Student: The target is the tellurite resistance protein TerB from Bacteroidota: MATGNSFDELLNTKKKKLSFFQNLIIVATADRYLDEQESDFLVTIGQQLELSEQDTSPIAENLGVLSFIIPEDGMQKTLELQTLVMMMLQDGNLADKEYNLCLEYARRVGYPKELLDDMINQLKVGQ

The starting minibinder is: DDIWDNLDELIDKLLKKFAKEIDTDDPELIRIIKIFIKRNFNWYKKYGKYLPDDDNIESIEKVIEIMLKLFVIFIKRR

Predicted complex (target, then binder):
Amino acid sequence: MATGNSFDELLNTKKKKLSFFQNLIIVATADRYLDEQESDFLVTIGQQLELSEQDTSPIAENLGVLSFIIPEDGMQKTLELQTLVMMMLQDGNLADKEYNLCLEYARRVGYPKELLDDMINQLKVGQ
Amino acid sequence: DDIWDNLDELIDKLLKKFAKEIDTDDPELIRIIKIFIKRNFNWYKKYGKYLPDDDNIESIEKVIEIMLKLFVIFIKRR
């Protein structure tokens, strides 16, 4: 399995990888539970980031007190939002609750609504 | 000077590289991947002004490659 143009090219520190993973979970679990497909996707992402259970268990154990962390890197902001959209799409759509979670992410990182709306349309491929 | 002027070449370059990396010749998968790449480049072209820290084409290619990896993992695991 080649990993040459993988997460390491953009998320080049463990701190960035953990921040990426934490933000995904916090947003995806706001006032909802993950379904099985979403949970499996996050497990796969953790594996691609080479994060161990020791790395990720503190995040899962502290969801109630963890805060959203605005990434400093603009491409990390975009990658996080695209990943959230991809994870929560169902039959080519986001339900109202999931859309509002993605919209809140976009608002916090300074992205306009139309940017998110077009992103959702572009990520519908393969559903 | 303007890297967006060669968008078709960028799309075909990335498609060829990625199809080789996953060792596929499935025409339906290749078609879906090309659509994904094309849509993502067009999105970055339209919204690049909102991404002030990382607006060079190399950074955009890296993000698209990551998204492709996730996309293929997602559809193959079904």
């Amino acid at each position: 399995m080649a990993t040459g143009n993988s997460f390491d090219e953009l998320l080049n520190t463990k701190k960035k990888k953990l921040s990426f993973f934490q933000n995904l979970i916090i947003v995806a679990t706001a006032d909802r539970y993950l379904d099985e497909q979403e949970s499996d996707f996050l497990v796969t992402i953790g594996q691609q980031l080479e994060l161990s259970e020791q790395d990720t268990s503190p995040i899962a154990e502290n969801l109630g007190v963890l805060s959203f962390i605005i990434p400093e890197d603009g491409m990390q902001k975009t990658l996080e939002l695209q990943t959230l959209v991809m994870m929560m799409l169902q039959d080519g759509n986001l339900a109202d609750k999931e859309y509002n979670l993605c919209l809140e992410y976009a608002r916090r990182v300074g992205y306009p609504k139309e940017l998110l709306d077009d992103m959702i349309n572009q990520l519908k491929v393969g559903q | 000077d303007d890297i967006w002027d060669n968008l078709d070449e960028l799309i075909d370059k990335l498609l060829k590289k990625f199809a080789k990396e996953i060792d596929t010749d499935d025409p339906e998968l290749i078609r879906i991947i090309k659509i994904f790449i094309k849509r993502n480049f067009n999105w970055y072209k339209k919204y690049g002004k909102y991404l002030p820290d990382d607006d060079n084409i190399e950074s955009i290619e890296k993000v698209i490659e990551i998204m492709l990896k996730l996309f293929v993992i997602f559809i193959k695991r079904r």

Tutor: All structures and binding outcomes here are computed predictions, not measurements.

Student: The first candidate changes R to S at position 39 and Y to N at position 47, in binder helix 2. R39 rests on target Q122 and V125, while Y47 lies against E114, L115 and D118, hydrogen bonding to D118 and the E114 backbone. What happens?

Tutor: Predicted affinity is far lower, and no reliable pose emerges. The shorter side chains probably cannot reach their partners, though either change could be responsible. The starting design remains the parent, the best design so far.

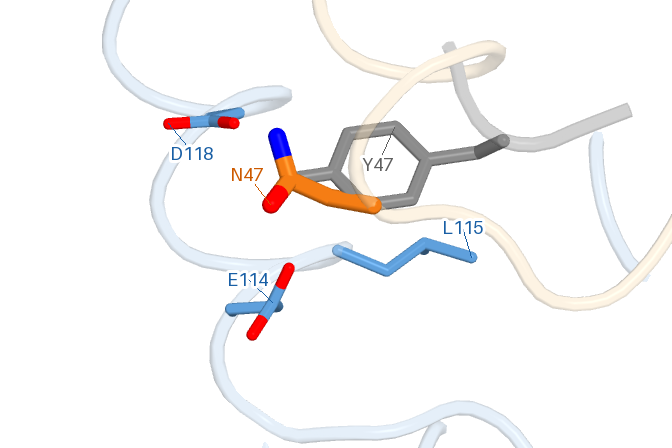
Y47N laid onto the parent's pose near target E114, L115 and D118, with the old side chain gray, the new one orange and target residues blue. Dashes in these pictures mark polar contacts in a single prediction; the description keeps to bonds found in a majority of the models.

Student: What about K to L at position 46 with Y to Q at position 47? Binder K46 forms a salt bridge with target D118, which Y47 also touches.

Tutor: This is predicted to diminish binding sharply, again leaving the pose uncertain. Leucine has no charge and glutamine no ring, so the hold around D118 plausibly suffers.

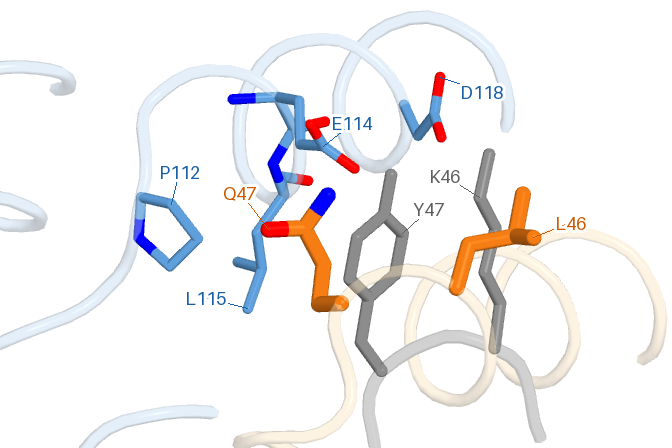
Y47Q and K46L laid onto the parent's pose beside target P112, E114, L115 and D118.

Student: Next come K to P at position 16 and I to N at position 35. K16, in helix 1, has no lasting target contact, and I35, in helix 2, touches target V125.

Tutor: Predicted affinity is lower. Neither new residue holds onto the target. Asparagine gives up a hydrophobic contact and proline may disturb helix 1, but their effects cannot be separated.

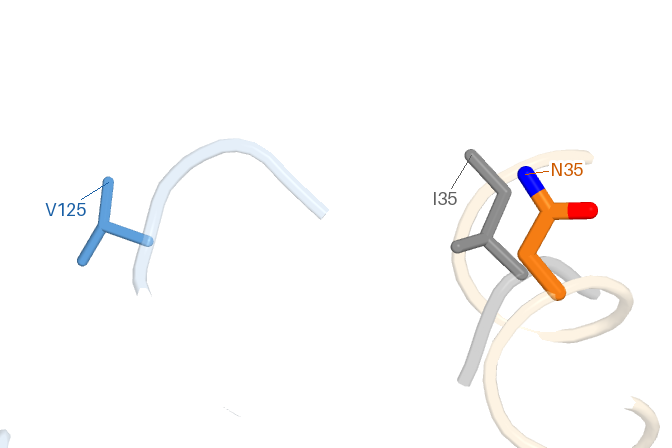
I35N beside target V125.

Student: And I to V at position 32 with R to Y at position 39? Both old residues lean on target V125 from helix 2, and R39 also meets Q122.

Tutor: The pair is predicted to diminish binding greatly, with no dependable pose. A rigid ring may fit poorly where flexible arginine lay, and valine has less reach than isoleucine.

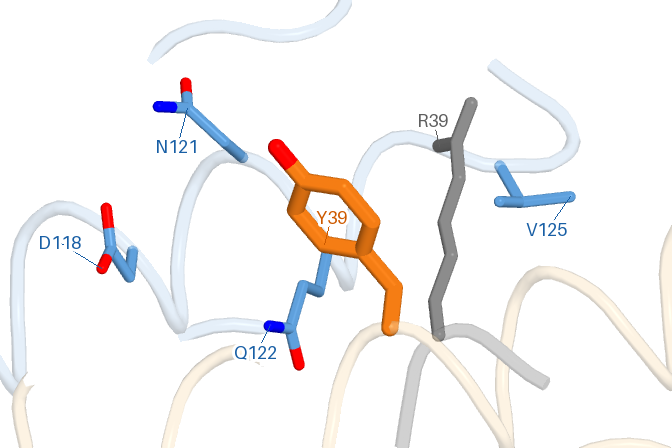
R39Y laid onto the parent's pose near target D118, N121, Q122 and V125.

Student: Suppose we change D to K at position 54 and S to K at position 59. D54, in the loop after helix 2, touches target M75, which S59 in helix 3 only grazes.

Tutor: Predicted affinity is about the same, so the parent stays. K54 leaves the target, while K59 contacts M75 and forms a salt bridge with target D73. Gain and loss may cancel.

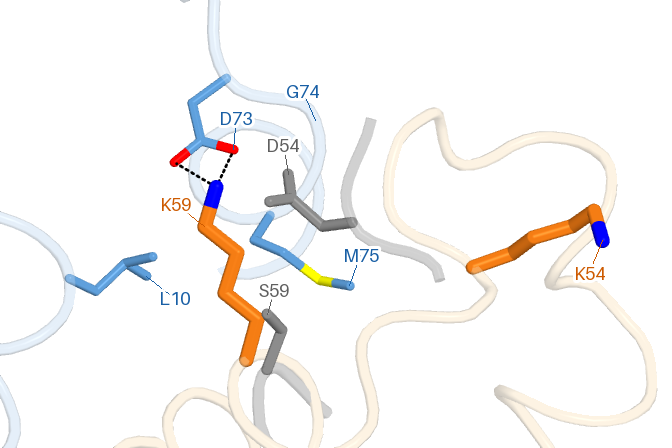
S59K and D54K near target L10, D73, G74 and M75.

Student: How about Y to L at position 50 and E to S at position 65? Y50, in helix 2, covers target P112 and L115. E65, in helix 3, has no stable partner.

Tutor: There is little change in predicted affinity. Neither replacement keeps a target contact, though binder K17 gains a salt bridge with target E9. The Y50 ring seems dispensable, at least in this combination.

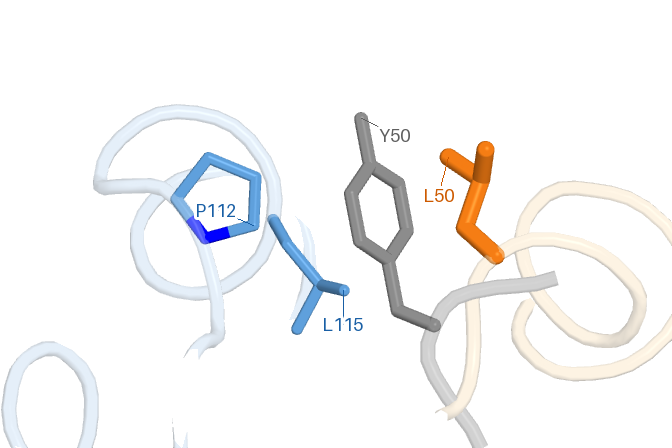
Y50L beside target P112 and L115.

Student: What of K to Q at position 17 and R to M at position 39? In the parent, K17 in helix 1 has no regular target contact, and R39 lies on target Q122 and V125.

Tutor: Here predicted affinity is lower. Q17 stays off the target and M39 touches the same residues as arginine, so these contacts don't explain the drop. Both changes remove positive charge, which might matter against an acidic target.

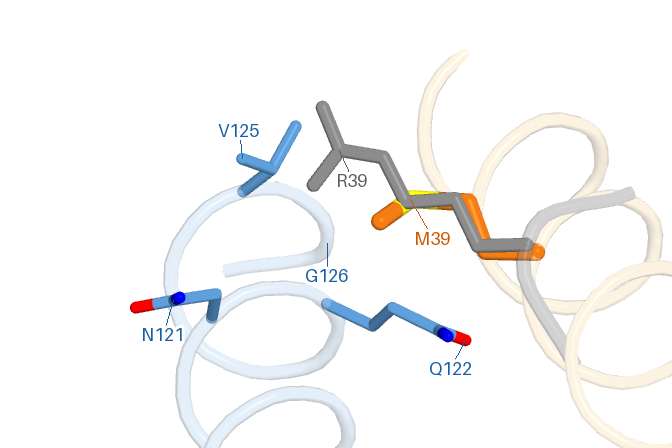
R39M among target N121, Q122, V125 and G126.

Student: Now consider K to Y at position 46 and I to Y at position 73. K46 pairs with target D118, and I73, in helix 3, touches target T44 and Q48.

Tutor: Together they are predicted to diminish binding. Y73 lies against F41 and T44 and hydrogen bonds to the backbone of D40 and F41, but Y46 finds no partner. Losing the salt bridge may outweigh what the ring at 73 adds.

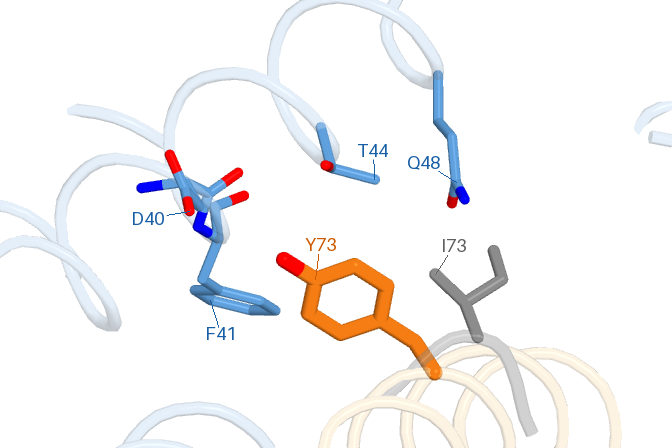
I73Y with target D40, F41, T44 and Q48.

Student: What follows from R to T at position 39 and I to S at position 75? R39 meets target Q122 and V125, whereas binder I75, in helix 3, makes no sustained target contact.

Tutor: Predicted affinity is lower, and the pose shifts. T39 only brushes Q82 and Q122, S75 stays clear, and binder I32 and I35 lose V125. Threonine may be too short, or serine may loosen the binder's own packing.

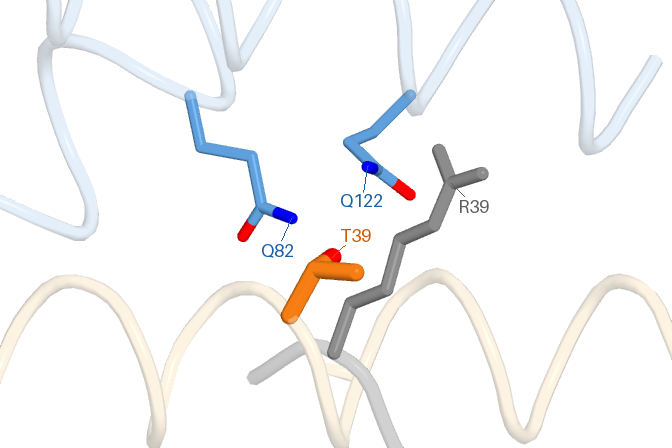
R39T near target Q82 and Q122, with the old binder laid onto the new pose.

Student: In the loop, what about D to A at position 53 and D to E at position 54? Only D54 touches the target, at M75.

Tutor: Predicted binding is essentially unchanged. Neither new residue engages the target, and binder L51 also lets go of M75. These loop contacts with M75 appear to contribute little.

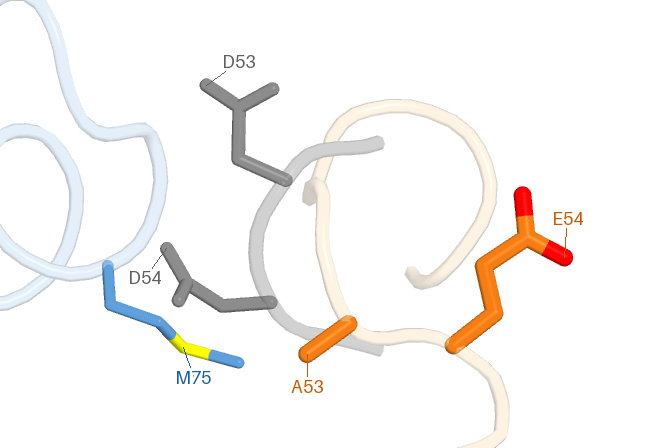
D54E and D53A near target M75, with the old binder laid onto the new pose.

Student: Take M to L at position 67, where helix 3 meets target L79 and Q82.

Tutor: Predicted affinity holds about level, and the change is not kept. Leucine touches the same residues, suggesting that either medium-sized hydrophobic side chain will do.

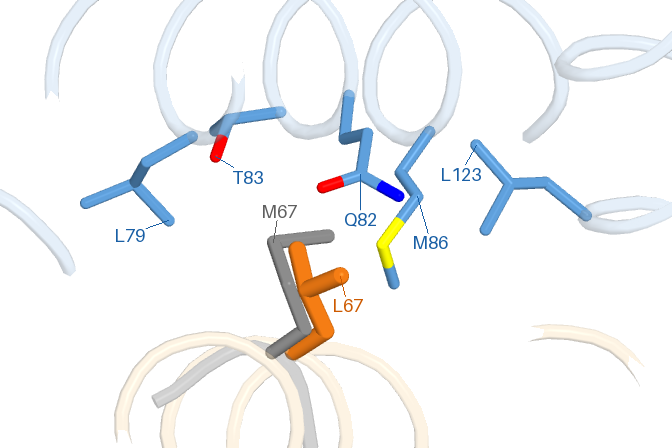
M67L among target L79, Q82, T83, M86 and L123.

Student: And F to A at position 36? From helix 2, that ring presses on target M86 and L123.

Tutor: It is predicted to diminish binding. Alanine reaches neither residue, and binder W43 loses its hydrogen bond to the target L115 backbone. As this is the only change, it suggests that the hydrophobic patch needs a large side chain.

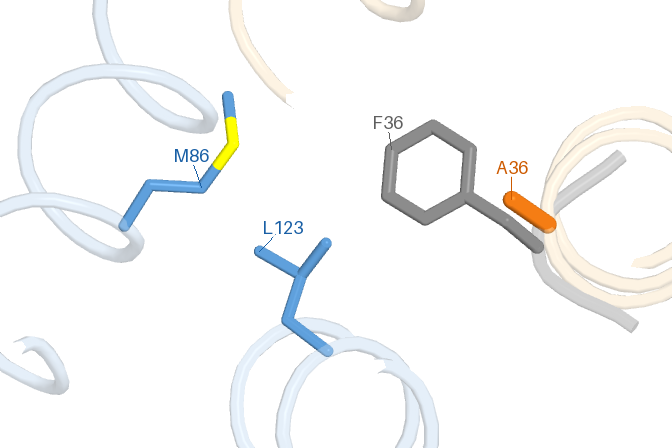
F36A beside target M86 and L123.

Student: Another candidate has N to E at position 40 and I to W at position 73. N40, in helix 2, hydrogen bonds to target Q82, and I73 touches T44 and Q48.

Tutor: Predicted affinity is higher, and this becomes the parent. Binder E40 hydrogen bonds to Q82 and Q122, probably thanks to its longer reach. W73 spreads over target D40, F41 and T44 and hydrogen bonds to T44. Either change could supply the gain.

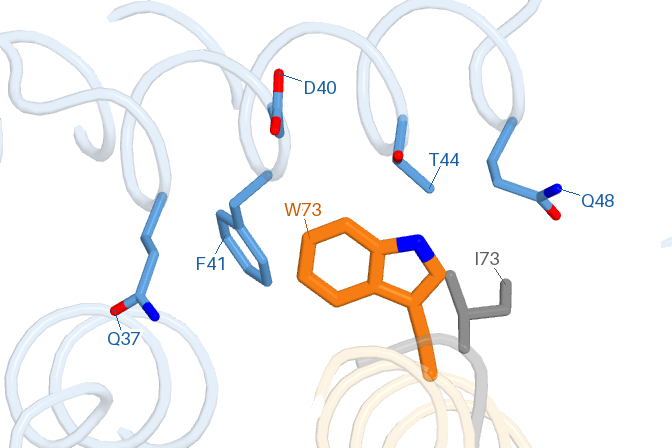
I73W with target Q37, D40, F41, T44 and Q48.

Student: From there, what about E to L at position 40 and I to V at position 60? E40 links target Q82 and Q122, while I60, in helix 3, skims M75.

Tutor: That pair is predicted to diminish binding, so the parent stands. L40 hardly reaches Q122, and V60 loses touch with the target. A leucine side chain cannot hydrogen bond to the glutamines, a likely cost, though the smaller valine may contribute.

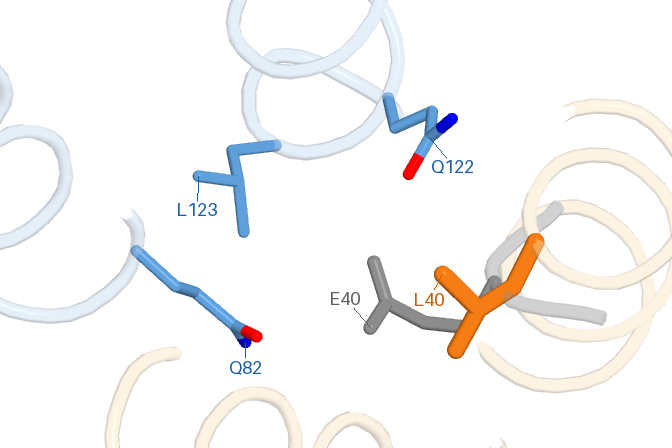
E40L near target Q82, Q122 and L123.

Student: In helix 3, consider E to D at position 65 and F to I at position 74. In this parent, E65 just grazes target S6, and F74 sits against F41, M86 and Q90.

Tutor: These are predicted to boost binding, and both carry forward. D65 hydrogen bonds to S6, while I74 keeps the ring's partners. Binder Y44 and R77 gain hydrogen bonds to target Q82 and Q90, respectively. The shorter side chains may let the binder settle better, but neither can be credited alone.

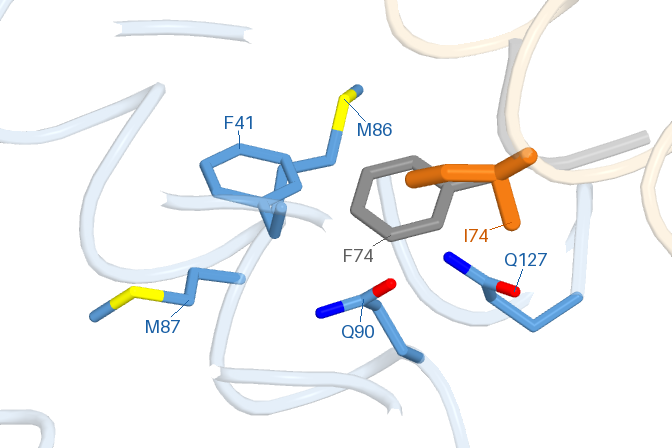
F74I among target F41, M86, M87, Q90 and Q127.

Student: What about R to P at position 39 and K to R at position 62? R39 contacts target Q122 and V125. K62, in helix 3, touches L10 and forms a salt bridge with E9.

Tutor: Predicted affinity is lower than the parent's. R62 keeps those contacts and adds S6, but P39 retains only Q122, and binder Y44 loses its bond to Q82. Proline may distort helix 2, although every replacement of R39 has come with another change.

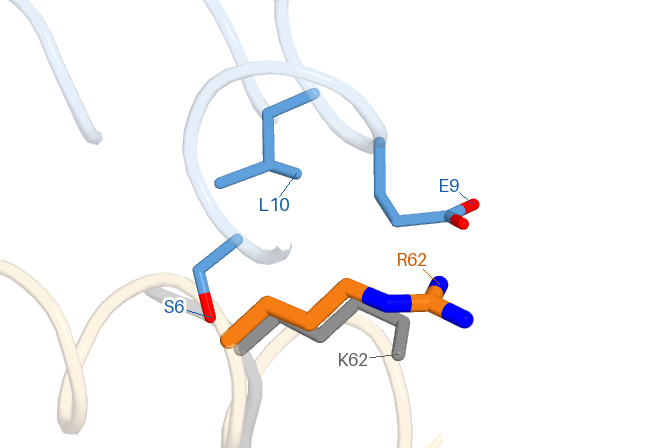
K62R beside target S6, E9 and L10.

Student: And L to F at position 51, the loop residue touching target Y111?

Tutor: This is predicted to boost binding, and it is kept. F51 contacts T78 as well as Y111, and binder Y44 gains a hydrogen bond to T78. The larger ring probably fills the space between those target residues better.

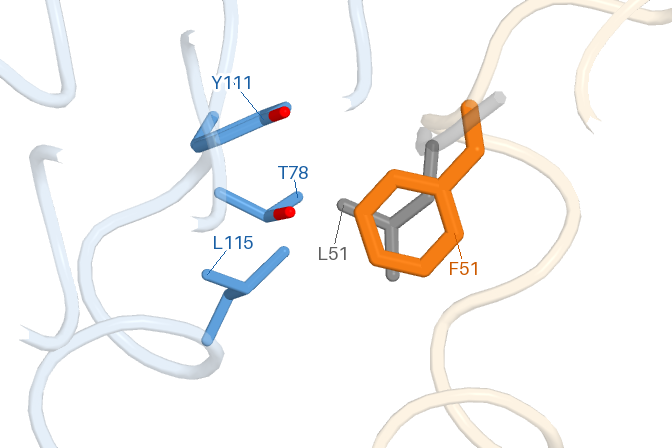
L51F with target T78, Y111 and L115.

Student: Which design comes out best overall?

Tutor: The one with F51, which also carries E40, D65, W73 and I74. Its interface is confidently modeled, and its predicted affinity is far higher than the starting design's. Its sequence is: DDIWDNLDELIDKLLKKFAKEIDTDDPELIRIIKIFIKREFNWYKKYGKYFPDDDNIESIEKVIDIMLKLFVWIIKRR

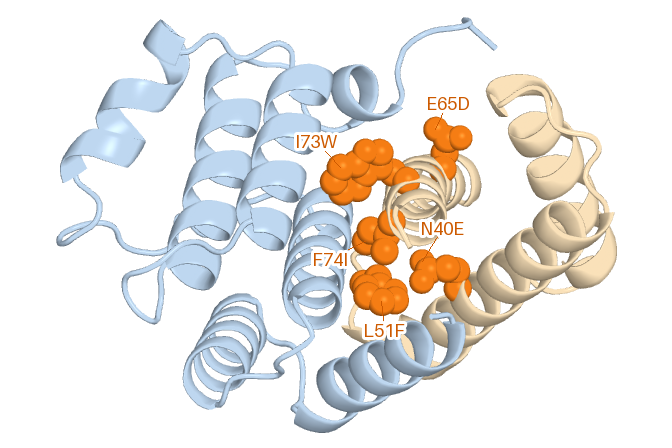
The final complex, with the target pale blue, the binder pale orange and side chains that differ from the start as orange spheres.

Student: So what does this target want from a binder?

Tutor: The predictions favor hydrophobic packing from helices 2 and 3, supported by polar contacts. The clearest evidence is for large rings at binder position 36, against target M86 and L123, and at 51, against T78 and Y111. Binder W43, Y44, V63, I66 and L70 also pack at the interface, but their roles are untested.

Paired changes point, less directly, to arginine at 39 along target Q122 and V125, glutamate at 40 between Q82 and Q122, and lysine at 46 and tyrosine at 47 around D118. In helix 3 they favor aspartate at 65 by target S6, with tryptophan at 73 and isoleucine at 74 near F41. Positions 50, 53, 54, 59 and 67 appear more tolerant.

The predictions argue against shrinking F36, replacing R39, K46 or Y47, putting leucine at 40, or placing proline within a helix.